Side-chain substitutions in a minibinder against a Vibrio cold-shock domain

A protein surface that mixes charged, polar and nonpolar groups poses a chemical problem. A binder must cover the nonpolar side chains closely without cutting off polar groups from water and leaving them unpaired. The site considered here, on a CSD domain-containing protein from Vibrio, spreads such a mixture across strands, loops and short helical segments.

Target sequence: MAMSGRIVNWDEKHGCGLIRSDATKEQIFFHITDMDVEALPPYITERVAFELETDFSGCGLAQHITPII

The starting design is a helical minibinder of 94 residues: GSKADQLLEEINRLYEEDLKLYKKIPSPDGIKIIKKLLKQIEIHAKKLDAIEEEAKKLPPGERKFVLFILNKVKNKSKEMGRMARRILKELEAQ

Here is the predicted structure of the unmutated complex.
């Protein structure tokens, strides 16, 4: 199911960050490879759509991340 | 930083270098850029294999995370390569 949120953390050296979900306010991990190449680089406050997935440890992971204009 | 941090930084640096060239493909020099990118991806695949061997020596928690990220980058680099080859075919057919 598609969700929306804003990028609230971006670690350029490690290529990862956090999206705050609009619906739940939870912070969800993302890796730069899960963001559309055309939308790079990410920036703090950027609005994005994404799909929530659960990683192998049970933590949330954002996938198929695209900007919302 | 830790050894895991160092490996993660190197993995990301390799991806960023490929991405930099990939984003330049829509240009008058697109064929030249694609050929350079494809050679670079081959070199980086070997470096990622070496990083993978280093990652296997990490403590279990760090090892799982580093290998998870490494696999994402490997898959994305393969995707960039496939797309670049497709574009090259189209440009050379003109």
């Amino acid at each position: 199911m598609a969700m929306s949120g804003r990028i609230v953390n971006w670690d350029e050296k490690h290529g990862c960050g956090l999206i705050r979900s609009d619906a739940t306010k939870e912070q969800i991990f993302f890796h730069i490879t899960d963001m559309d190449v055309e939308a790079l680089p990410p920036y703090i406050t950027e609005r994005v759509a994404f799909e929530l997935e659960t990683d192998f440890s049970g933590c949330g992971l954002a996938q198929h991340i695209t900007p919302i204009i | 930083g830790s050894k895991a941090d160092q490996l993660l930084e190197e993995i990301n640096r390799l991806y960023e270098e490929d991405l930099k060239l990939y984003k330049k493909i829509p240009s008058p020099d697109g064929i030249k850029i694609i050929k350079k990118l494809l050679k670079q991806i081959e070199i980086h695949a070997k470096k990622l294999d070496a990083i993978e061997e280093e990652a296997k020596k990490l403590p279990p928690g760090e090892r799982k995370f580093v290998l998870f990220i490494l696999n994402k980058v490997k898959n994305k680099s393969k995707e960039m390569g496939r797309m670049a080859r497709r574009i090259l075919k189209e440009l050379e057919a003109q």

All structures and outcomes come from computing and comparing models of the complex, and none is measured. Each variant is made from the best design so far, called the current lead, and is judged against it. Target residues are labelled as such, and all others belong to the binder.

1. K76F replaces a helix 3 lysine that rests against target T33. Predicted binding is greatly reduced, and the binder has no reliable placement. A rigid aromatic ring probably suits this partly polar spot less well than a flexible, charged chain.

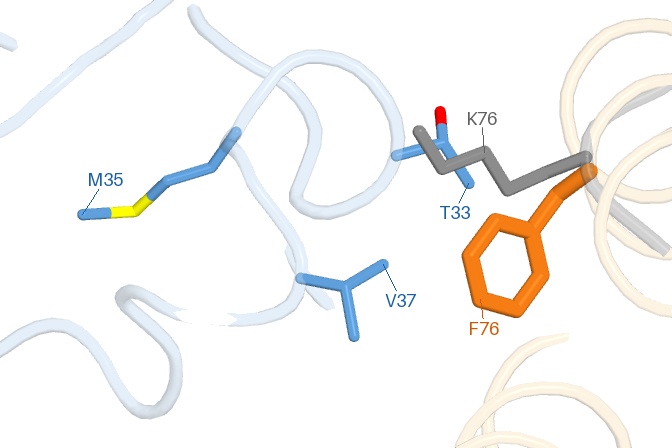
K76F overlaid on the earlier pose, with the old side chain in gray, the new one in orange, and target T33, M35 and V37 in blue. Throughout, dashed lines are the polar contacts of just the one model drawn; a bond that most other predictions lack is treated as absent in the text.

2. K23F and F65Y are made together. K23, on helix 1, hydrogen-bonds to the backbone of target L40, while F65, on helix 3, lies against target F29. The pair is predicted to destabilize the complex, leaving its geometry uncertain. Phenylalanine cannot supply lysine's hydrogen bond, although the added hydroxyl at 65 may also contribute.

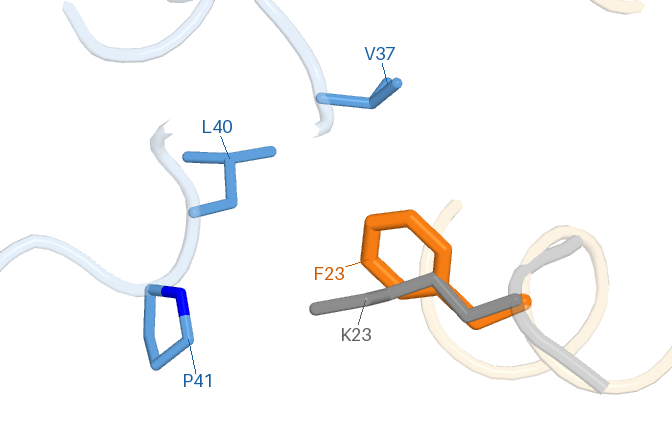
K23F beside target V37, L40 and P41.

3. E9A and L19D alter helix 1, where E9 touches target K13 and H14, and L19 meets target V37 and L40. The result is a large predicted loss, with no dependable binding mode. A carboxylate facing two nonpolar side chains is a likely cause, but its effect cannot be separated from that of shortening E9.

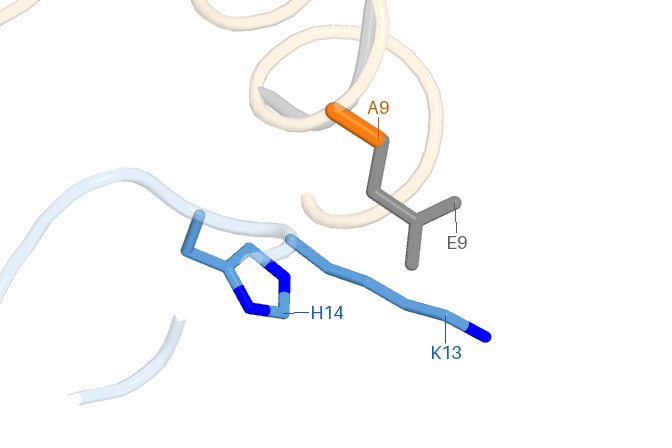
E9A overlaid on the earlier pose, near target K13 and H14.

4. Y15F removes the hydroxyl from a helix 1 residue lying on target I32 and T33, and V73H enlarges a helix 3 residue that grazes target H31 and T33. Predicted binding falls sharply, and the new contacts are unresolved. Histidine may crowd the interface, though this variant isolates neither substitution.

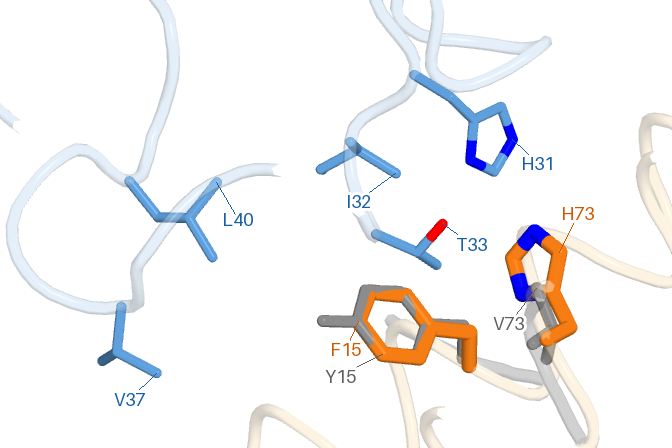
Y15F and V73H with target H31, I32, T33, V37 and L40.

5. K72H replaces a helix 3 lysine that lies along target H31 and forms a salt bridge with target D34. It is predicted to destabilize the complex severely, and no clear arrangement emerges. Histidine is shorter and mostly neutral, so it probably cannot maintain the ion pair.

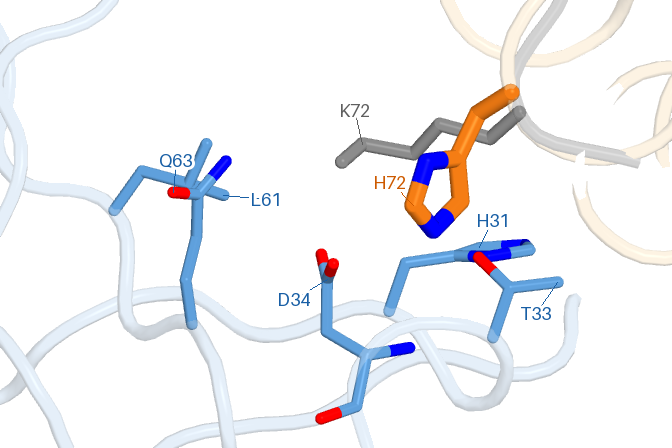
K72H overlaid on the earlier pose, near target H31, T33 and D34.

6. L19N puts an amide where leucine meets target V37 and L40, while I69L reshapes a helix 3 residue touching target F29 and H31. A large predicted loss follows, with the binder's position in doubt. Either added polarity at 19 or altered branching at 69 could be responsible.

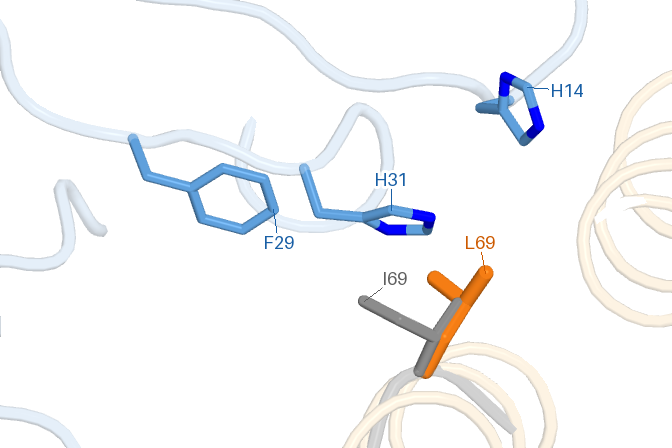
I69L overlaid on the earlier pose, near target H14, F29 and H31.

7. N12Q lengthens a helix 1 residue that hydrogen-bonds to the backbone of target E12 and K13 and touches target H14. K72Q neutralizes the partner of target D34. Predicted binding is much reduced, and the model gives no trustworthy contacts. A displaced amide and a missing salt bridge are both plausible causes.

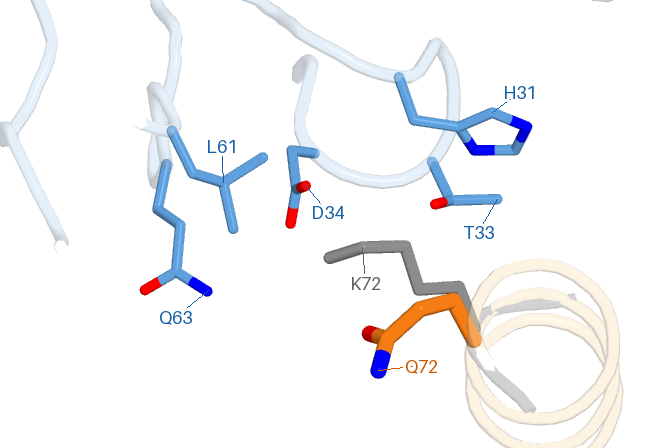
K72Q overlaid on the earlier pose, near target H31, T33 and D34.

8. L8I and N12R change two helix 1 residues that touch target H14, with N12 also bonding to that loop's backbone. Together they bring a large predicted loss and an unsettled interface. Arginine may be too long to reproduce asparagine's hydrogen bonds, while the share due to L8I is unknown.

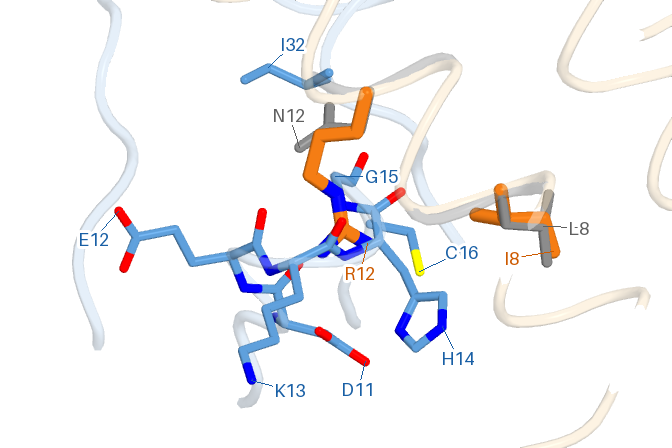
L8I and N12R overlaid on the earlier pose, near target E12, K13 and H14.

9. I69L alone changes the residue touching target F29 and H31. Predicted binding is greatly reduced, without a well-defined complex, so this substitution could suffice to explain variant 6. Because leucine and isoleucine are isomers, the cause is probably side-chain shape.

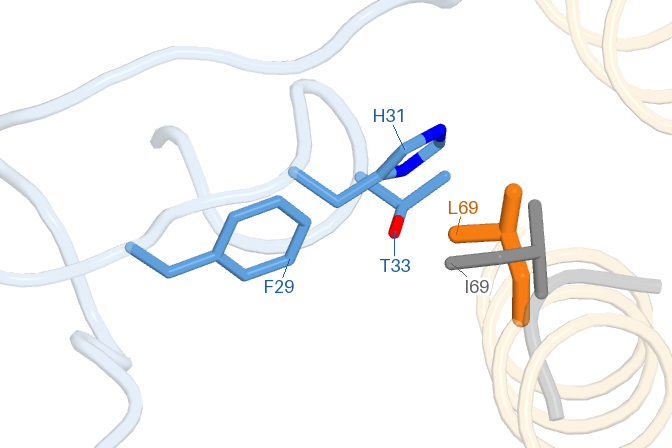
I69L beside target F29, H31 and T33.

10. D5T removes a charge early in helix 1, at a position only marginally in contact with target H14. Predicted binding is reduced, and the binder's placement becomes uncertain. So slight a contact does not readily explain the result.

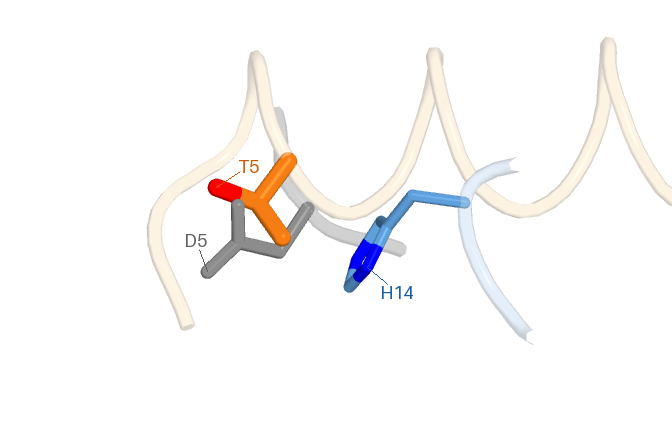
D5T near target H14.

11. I31E adds a charge to helix 2, where isoleucine makes no persistent contact with the target. Predicted binding is essentially unchanged, and the starting design remains the current lead. Glutamate also stays clear of the target, which probably explains the tolerance.

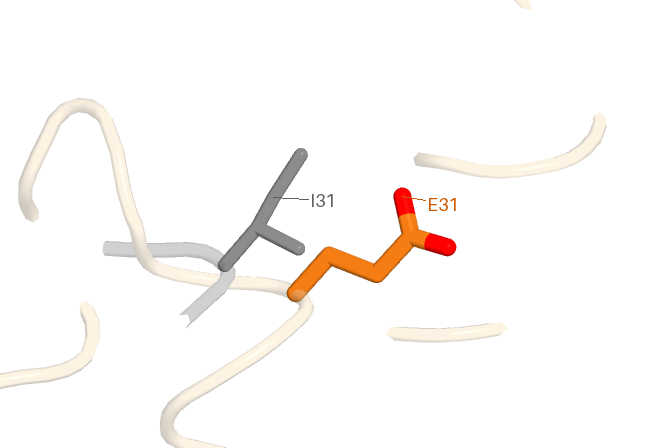
I31E, with no target residue near enough to draw.

12. N12S shortens the residue bonded to the backbone of target E12 and K13, and Y15L removes the ring covering target I32 and T33. The combination is predicted to destabilize the complex strongly, and its contacts cannot be assigned. One or both smaller side chains may fail to reach their partners.

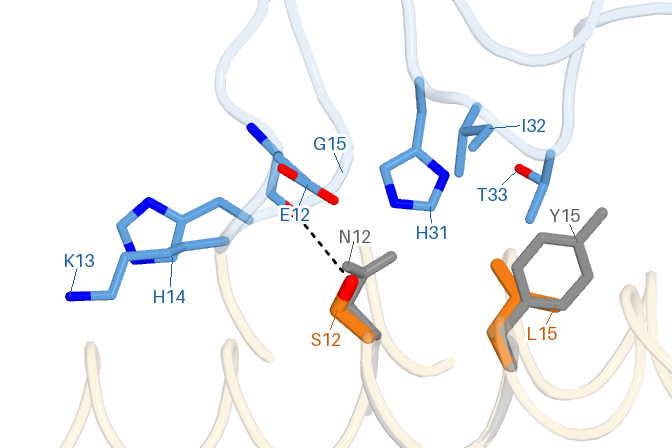
N12S and Y15L with target E12, K13, H14, I32 and T33.

13. I87K replaces an isoleucine late in helix 3 that has no lasting target contact. Predicted binding is improved, and this variant becomes the current lead. Lysine makes no steady contact either, so the contacts do not explain the gain. An indirect effect on the helix or on overall charge is possible.

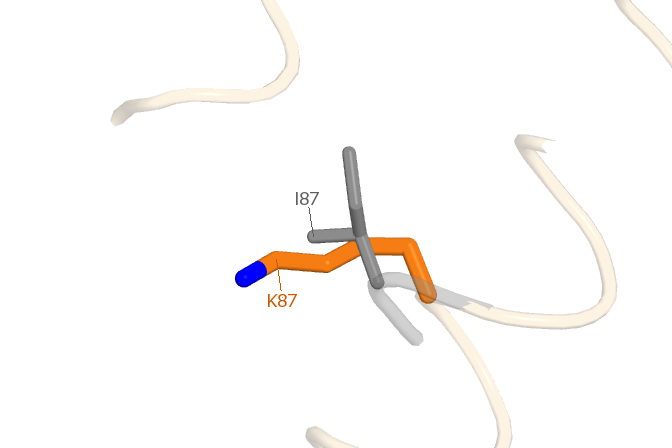
I87K, with no target residue near enough to draw.

14. V73F places a benzene ring where valine lightly brushes target H31 and T33. The predicted loss is large, and the binder finds no reliable orientation. Taken with variant 4, this suggests that position 73 has little room for a ring, whether polar or nonpolar.

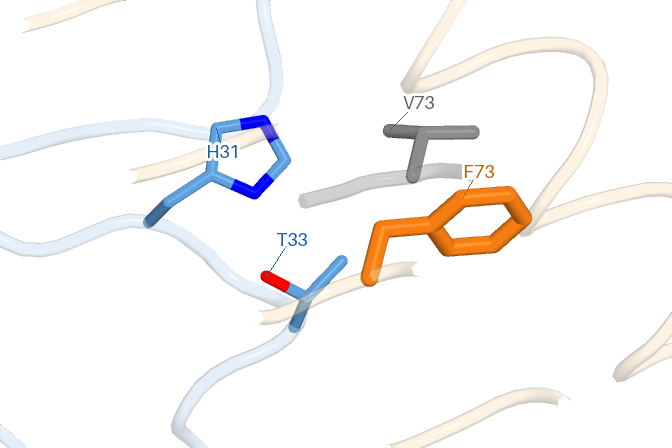
V73F beside target H31 and T33.

15. Y15F and E16M change neighbors on helix 1. Y15 covers target I32 and T33, and E16 sits near the like charge of target E12. The pair gives a predicted gain and is carried forward. F15 contacts target I32 and L40, while M16 grazes target E12 and I32. Hydrogen bonds appear from D5 to target H14, Y22 to target E38, and K76 to the backbone of target M35. L8 loses contact with target H14, as do L19 and K23 with target V37. Relief of charge repulsion may help, though neither substitution is isolated. That F15 is tolerated here points toward V73H as the likelier problem in variant 4.

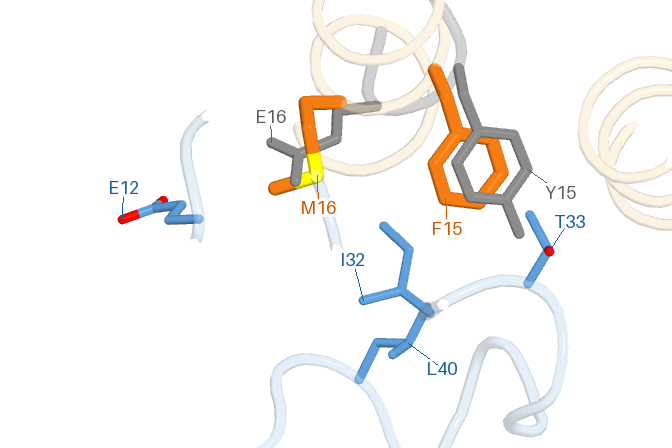
Y15F and E16M with target E12, I32, T33 and L40.

16. L19V shortens a side chain that, in the current lead, rests on target L40. It is predicted to stabilize the complex and is retained. V19 touches both target V37 and L40. Elsewhere, L8, M16 and F65 gain packing against target H14, I32 and F29, respectively, while K76 leaves target V37 and M83 leaves target E38. Unlike aspartate or asparagine, valine keeps this position nonpolar, and its compact shape may let the helix settle more closely.

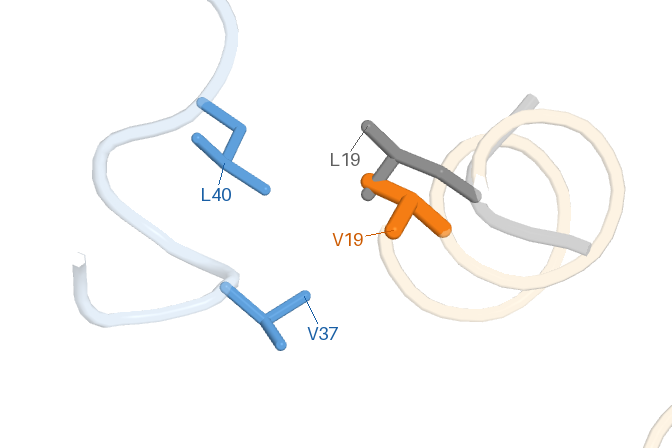
L19V beside target V37 and L40.

17. F15L removes the ring touching target I32, T33 and L40, and I69R puts a charge where isoleucine meets target H31. Predicted binding is reduced, so the current lead stands. L15 reaches only target I32, while R69 still touches target H31. M16 and V19 gain contact with target P41, L8 and E9 lose target H14, and N12 trades a backbone hydrogen bond at target E12 for one at target H14. Poorer coverage by leucine may explain the loss, but arginine could also contribute.

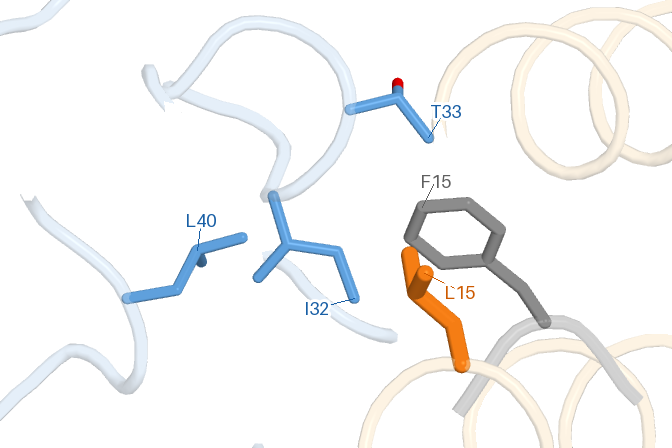
F15L beside target I32, T33 and L40.

The best design is variant 16, which carries Y15F, E16M, L19V and I87K. Its predicted binding is greatly improved over the start, and its interface is modelled with confidence.

Final sequence: GSKADQLLEEINRLFMEDVKLYKKIPSPDGIKIIKKLLKQIEIHAKKLDAIEEEAKKLPPGERKFVLFILNKVKNKSKEMGRMARRKLKELEAQ

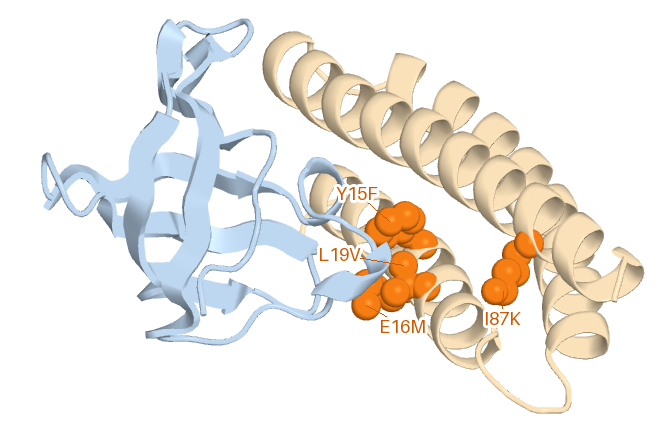
The final complex, with the target in pale blue, the binder in pale orange, and side chains that differ from the start as orange spheres.

For this target, the predictions favor an interface carried by helices 1 and 3. On helix 1, they favor a nonpolar cluster over target I32, T33, V37 and L40: an aromatic ring at 15, uncharged methionine at 16 and compact valine at 19, flanked by Y22. Hydrogen bonds to the backbone border this cluster, from N12 to target E12 and K13, and from K23 to target E38 and L40. L8 and E9 cover target H14. Apart from valine at 19, these preferences rest on paired substitutions or on modelled contacts alone.

On helix 3, the predictions favor isoleucine at 69 against target H31, lysine at 72 to pair with target D34, and lysine at 76 to reach target T33 and the backbone of target M35. F65 meets target F29, and K64 and F68 meet target F56. Away from the interface, lysine is preferred to isoleucine at 87. The predictions disfavor rings at 73 and 76, leucine at 69, threonine at 5 and loss of the charge at 72. With less certainty, they also argue against polar residues at 19 and any change in side-chain length at 12.